Nanobody replacements against an ABM domain-containing protein

The binder, a nanobody, covered a helical surface and an adjoining acidic loop on an ABM domain-containing protein from Actinomycetota. The helices offered a hydrophobic patch together with basic side chains.

Target sequence: MLAIARFNVALGNAAHFEAELSVALEALSQCAGFVKGEIGQNLDESSLWTLVTHWENVGSYRRALSNNNVKMNAIPLLAQAIDEPGAYEKPYSE

Starting binder: EVQLVESGGGLVQPGGSLRLSCAASGFTIRYFDMGWFRQAPGQEREFVALIKRKDGSTDYEDSAKGRFTISRDNAKNTVYLQMNSLKPEDTGVYFCAAGFSISRTPSPTYYWGQGTQVTVSS

This is the structural model for those sequences.
Amino acid sequence: MLAIARFNVALGNAAHFEAELSVALEALSQCAGFVKGEIGQNLDESSLWTLVTHWENVGSYRRALSNNNVKMNAIPLLAQAIDEPGAYEKPYSE
Amino acid sequence: EVQLVESGGGLVQPGGSLRLSCAASGFTIRYFDMGWFRQAPGQEREFVALIKRKDGSTDYEDSAKGRFTISRDNAKNTVYLQMNSLKPEDTGVYFCAAGFSISRTPSPTYYWGQGTQVTVSS
């Protein structure tokens, strides 16, 4: 299971935002079922940032969002994300 | 632990009104989109209403427009659905949902309540 959050970040805020995003990723990384995570800045639009996280399943992702450390250190940041559906799973093939 | 607890359902005559409440615990609703979905027996959950976290904008399924109003009270950590001019077609179990990006499509990524029964019959 893959979760993608994208953010519009004013250039003057980039260093502060990167630090906050790293704290959020660290909090998520400590949760059961976390696999890996990556932070990115868009190559064509430098105000556009992403947090990509991989989870064993949807349940582990949803439970991570209720973790106390995640609620304190990640949820306020994730709530600033662009309003778009961000949860993905591998499609089945016939 | 995260919980959404719906209340306010019941039996009502056509044309009647009900106000549903969804009390949240274990998280703060201000960081989430909130929504209502309903399910009749043997059917999939269908969208009823949503309210967005960022601007408070709302969306409704077509038959609910002008009859239903979704609202939120962040201080009470509660979301409401005021249902007026109820019709037999509104009968079902009403579920509260919370997520970062609620759409008209139900998702396993939302937090879901256990539901409250609404029955509209003459």

Numbering is sequential along each chain and follows no antibody scheme. All structures and binding effects were computed rather than measured. Each variant was made from the template, the best design up to that point, and every replacement was in the binder.

1. Predicted affinity following F27W+K52D+R53V+P108D turned out far lower. In the template, K52 formed a salt bridge with target D83, and R53 hydrogen-bonded to the target backbone at A79 and A81. The variant had no reliable pose. Aspartate may have repelled D83, and valine's side chain cannot donate hydrogen bonds, but neither effect was isolated.

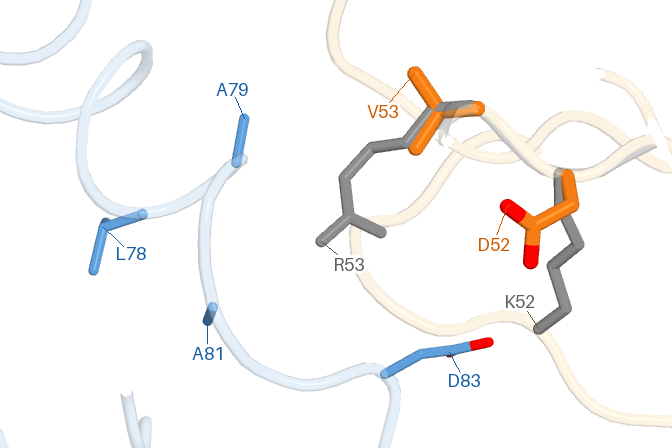
R53V+K52D overlaid on the template pose near target A79, A81 and D83, with old side chains gray, new ones orange and target residues blue. These views use one predicted model apiece and draw its polar contacts as dashes; the discussion ignores those that don't recur across predictions.

2. When the binder carried Y31D+T109L, its predicted affinity fell steeply. Y31 had rested on target I75, P76 and A79, and T109 on target A87. No dependable complex emerged, perhaps because a charged aspartate is costly to bury against nonpolar side chains.

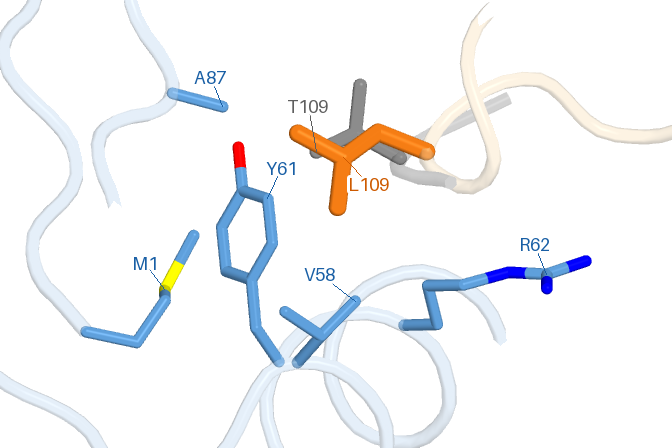
T109L with target Y61, R62 and A87.

3. Y31N+F100L in the binder greatly weakened modelled binding. F100 had lain against target L65, L78 and A79, sharing the hydrophobic patch with binder Y31. The pose became uncertain, plausibly because two smaller side chains could not cover what the rings had.

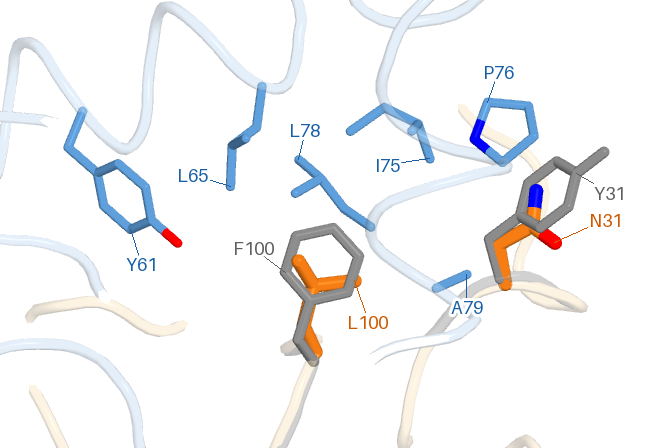
F100L+Y31N overlaid on the template pose near target L65, I75, L78 and A79.

4. The K52N+R53F+S101H+P108W variant was dropped, with much worse predicted binding. Binder K52, R53 and S101 had all made polar contacts, the last with target D83 and the E84 backbone. Losing two positive charges while adding three rings may explain why the binder could not be placed reliably.

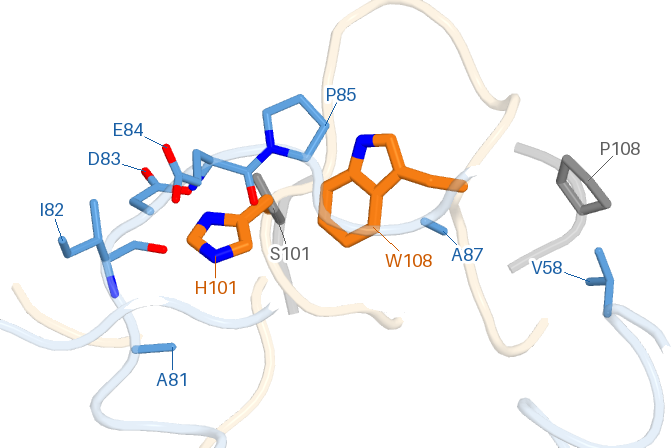
S101H+P108W overlaid on the template pose near target V58, D83 and E84.

5. As a result of Y31F+F32D, computed affinity decreased sharply. Both original rings had touched target I75, and the variant found no clear pose. Position 31 lost only a hydroxyl, so the new charge at 32 looked the harsher change, though either could have mattered.

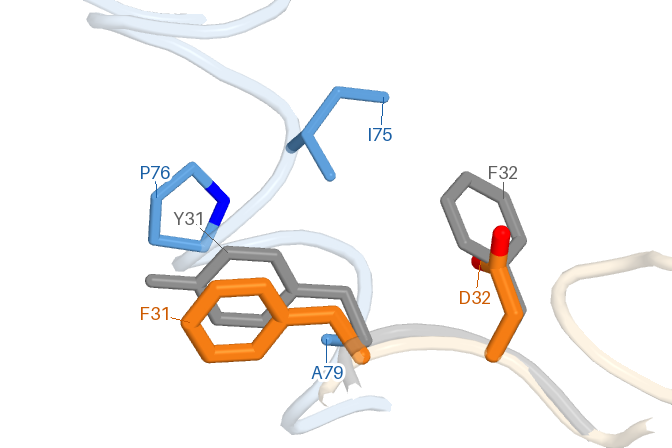
Y31F+F32D overlaid on the template pose near target I75, P76 and A79.

6. Predicted affinity following G26E+R53Y+F100L+S101E came out far lower. The template's G26 backbone had hydrogen-bonded to target K71, and S101 to target D83. No trustworthy pose remained. Glutamate at 101 would have faced an acidic loop, possibly compounding the loss of the arginine and phenylalanine.

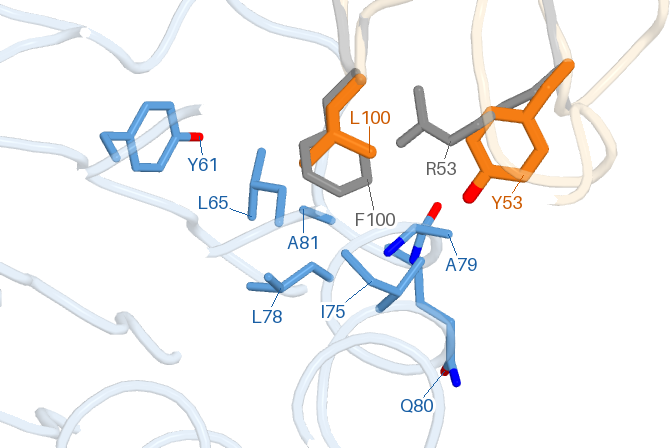
F100L+R53Y overlaid on the template pose near target L65, L78, A79 and A81.

7. When the binder carried T28A+S101T, its predicted affinity rose. T101 gave up serine's hydrogen bond to target D83, kept the one to the E84 backbone, and extended its packing to target P85. Position 28 made no stable contact before or after, so threonine's extra methyl group was the likelier contributor. This variant became the template.

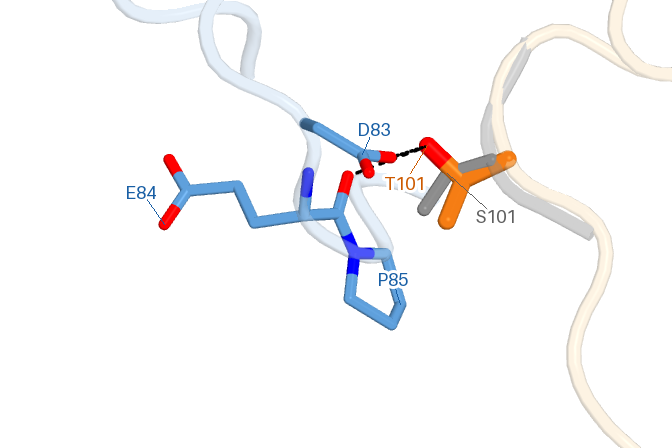
S101T with target D83, E84 and P85.

8. T101Y+Y110T in the binder strengthened modelled binding. Y101 lost the backbone hydrogen bond but still lay on target E84 and P85, where a broad ring may have fitted better. Position 110 only grazed target R62 either way. Elsewhere, binder Y111 gained a hydrogen bond to target S66, and binder T109 left target A87. Both replacements were carried forward.

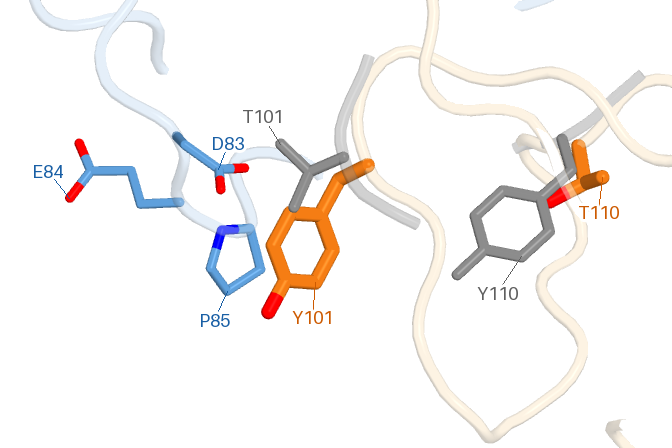
T101Y+Y110T with target D83, E84 and P85.

9. The Y101T+S107T variant was predicted to bind far worse and was discarded. Threonine restored the hydrogen bond to the target's E84 backbone, while binder Y111 lost its bond to target S66. Position 107 had no lasting contact. The regained bond apparently could not offset the losses.

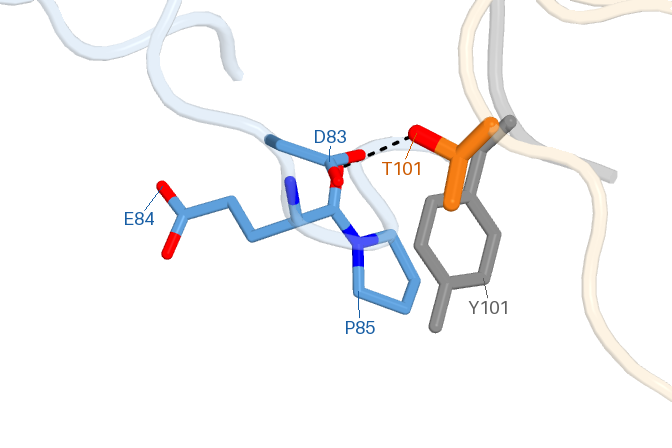
Y101T with target D83, E84 and P85.

10. As a result of D33E+R53L, expected affinity decreased greatly. Binder D33 had sat close to the like-charged target D83, and glutamate kept that charge on a longer arm. Leucine could not reproduce arginine's hydrogen bonds to the target backbone. Either might explain the unresolved pose.

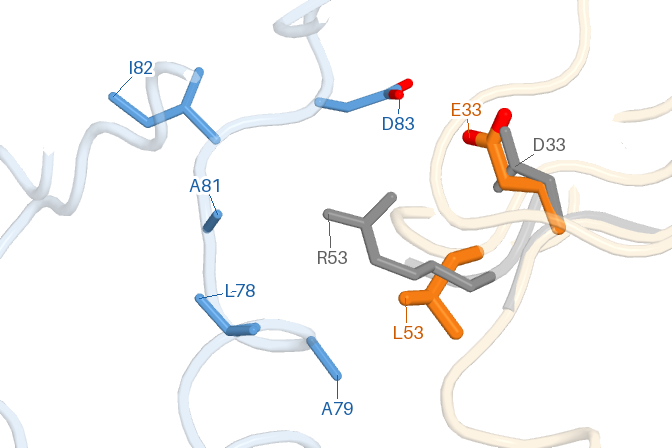
R53L+D33E overlaid on the template pose near target A79, A81 and D83.

11. Computed affinity following G26K+Y31H+R53L+Y101M turned out much lower. The variant removed two packing tyrosines and the backbone-binding arginine, and put lysine at a position that had met target K71. With no credible pose, these possible costs could not be separated.

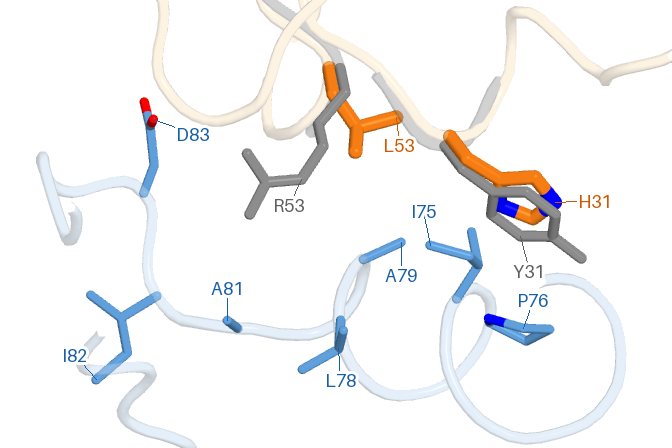
Y31H+R53L overlaid on the template pose near target I75, P76, A79 and A81.

12. When the binder carried K52I+R53A, its predicted affinity fell sharply. Neither nonpolar side chain could supply the salt bridge to target D83 or the hydrogen bonds to the nearby backbone. The pose was lost with only these two replacements, suggesting that at least one of the basic residues helped anchor it.

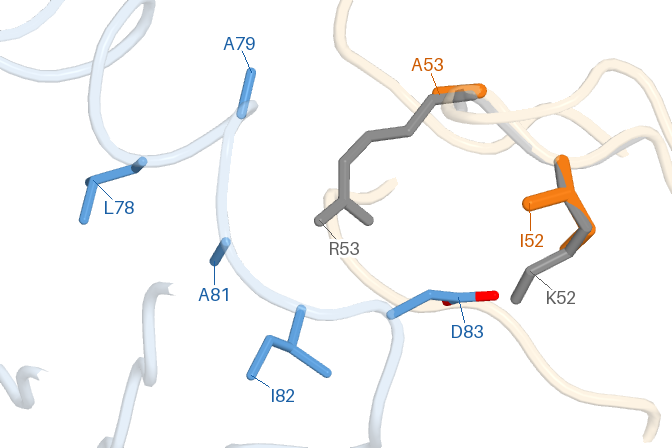
R53A+K52I overlaid on the template pose near target A79, A81 and D83.

13. I29F+K54N+I102L+P108G in the binder strengthened predicted binding. N54 merely brushed target A79, whereas lysine had hydrogen-bonded to the backbone of target Q80 and A81. G108 lost proline's contact with target V58 but kept its backbone hydrogen bond to target R62. Positions 29 and 102 made no stable contact.

Meanwhile, binder A28 settled against target K71, binder F32 moved from target I75 to L65, and binder V2 and G26 lost their contacts. These shifts did not clearly explain the gain. The variant became the template.

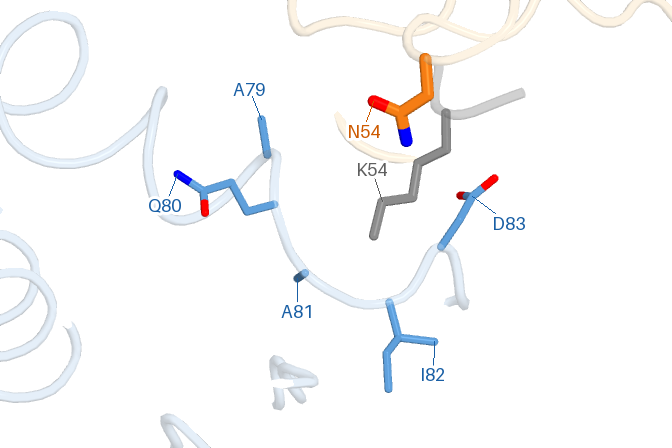
K54N with target A79, Q80 and A81.

14. The Y101N+P106A variant was set aside, with far worse modelled binding. N101 added hydrogen bonds to target D83 and the E84 backbone but lost tyrosine's contact with target P85. Binder R53 gained packing against target A79, and position 106 remained without a stable contact. Covering the loop seemed to matter more than hydrogen-bonding to it.

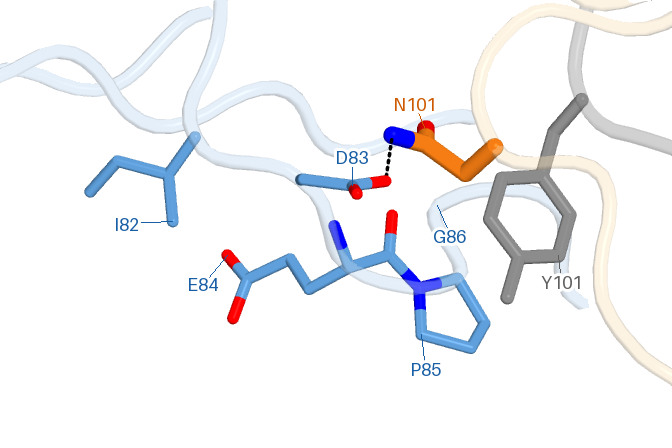
Y101N with target D83, E84 and P85.

15. As a result of F27P+F100Y, predicted affinity decreased steeply. F100 had nestled among target L65, I75, L78 and A79, while F27 only skimmed target S66 and K71. No reliable pose was found. A hydroxyl may have been costly to bury in that patch, or proline may have distorted CDR1.

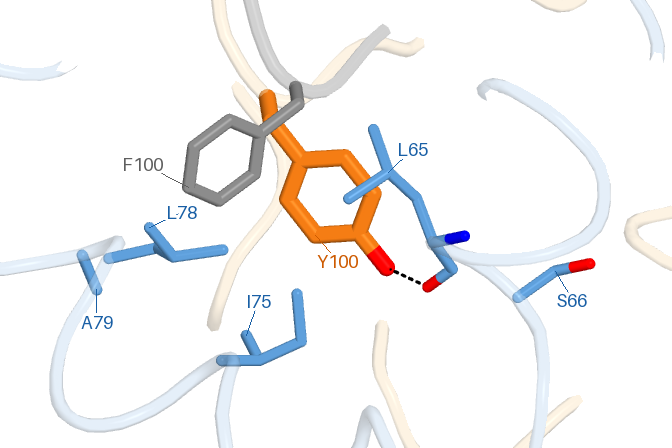
F100Y with target L65, I75, L78 and A79.

16. Expected affinity following Y31F+T109Y came out far lower. In this template, T109 leaned on target Y61, and Y31 still covered target I75, P76 and A79. The variant's placement was uncertain. Tyrosine may have crowded position 109, but Y31F had now appeared in two large losses, so that hydroxyl could not be assumed dispensable.

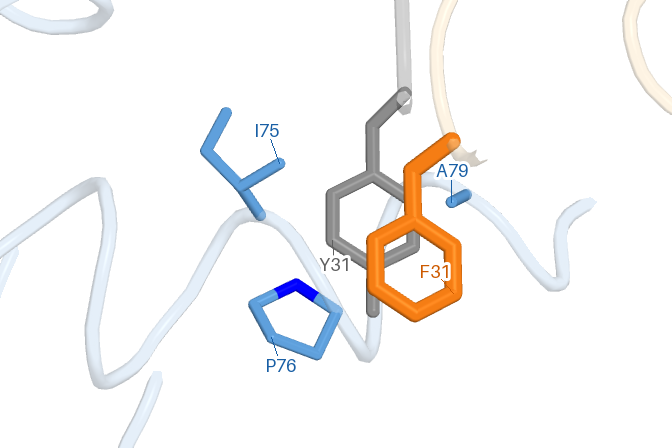
Y31F with target I75, P76 and A79.

17. When the binder carried Y101T+G108P, its computed affinity fell a long way. Tyrosine had covered target D83, E84 and P85, which threonine now scarcely reached. Proline preserved the backbone hydrogen bond to target R62, so the contacts pointed toward position 101, although a stiffer CDR3 may have contributed.

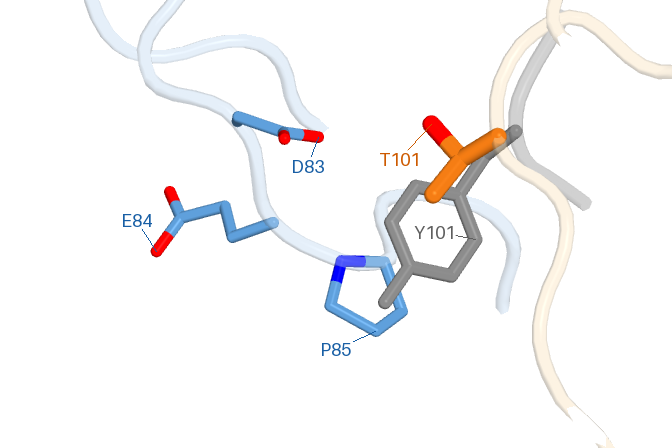
Y101T beside target D83, E84 and P85.

18. Y31R+N54S+F100Y+Y111F in the binder greatly weakened predicted binding. The replacements at 31 and 100 added polarity at positions that had faced the hydrophobic patch, and F111 lacked the hydroxyl for a hydrogen bond to target S66. Any of these could have accounted for the undefined pose, whereas N54 had little contact to lose.

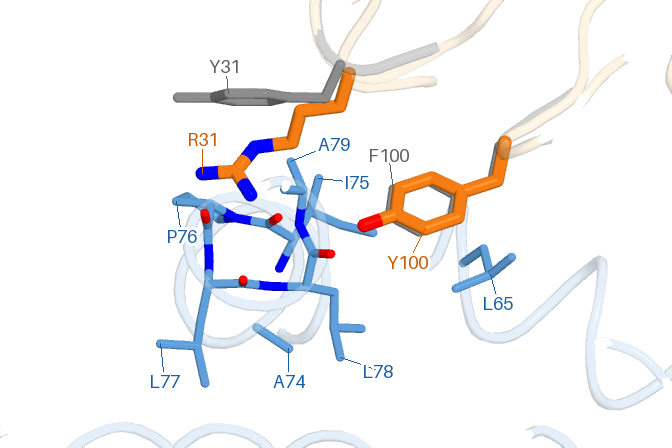
F100Y+Y31R overlaid on the template pose near target L65, I75, P76 and A79.

The best design overall was variant 13, which carried T28A+I29F+K54N+S101Y+I102L+P108G+Y110T and was predicted to bind far better than the start.

Final binder: EVQLVESGGGLVQPGGSLRLSCAASGFAFRYFDMGWFRQAPGQEREFVALIKRNDGSTDYEDSAKGRFTISRDNAKNTVYLQMNSLKPEDTGVYFCAAGFYLSRTPSGTTYWGQGTQVTVSS

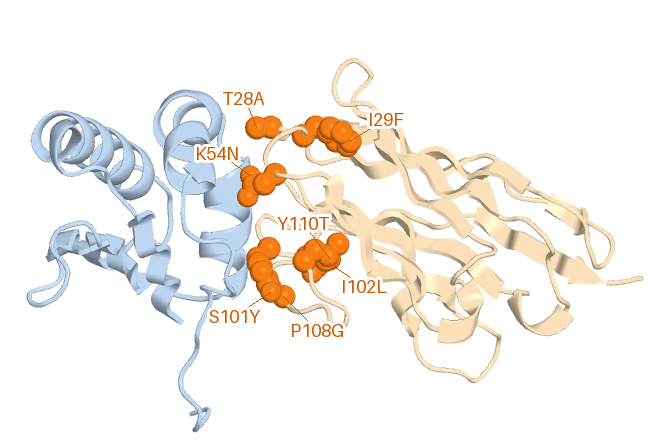
The final complex, with the target pale blue, the binder pale orange and side chains that differ from the start as orange spheres.

Against this target, the predictions favored aromatic coverage of two surfaces: binder Y31, F32 and F100 on the hydrophobic helical patch, and binder Y101 on the target loop from D83 to P85. They also favored keeping the binder's basic pair, K52 and R53, with the lysine opposite target D83. Binder Y111 and the backbone at 108 supplied hydrogen bonds around target R62 and S66, while the small binder residues A28 and T109 met target K71 and Y61.

Because replacements always came in groups, each single-position preference remained an inference. With that caution, the predictions favored avoiding smaller or more polar residues on the hydrophobic patch, new acids near target D83, removal of the basic pair, and any trade of the ring at binder position 101 for extra hydrogen bonds.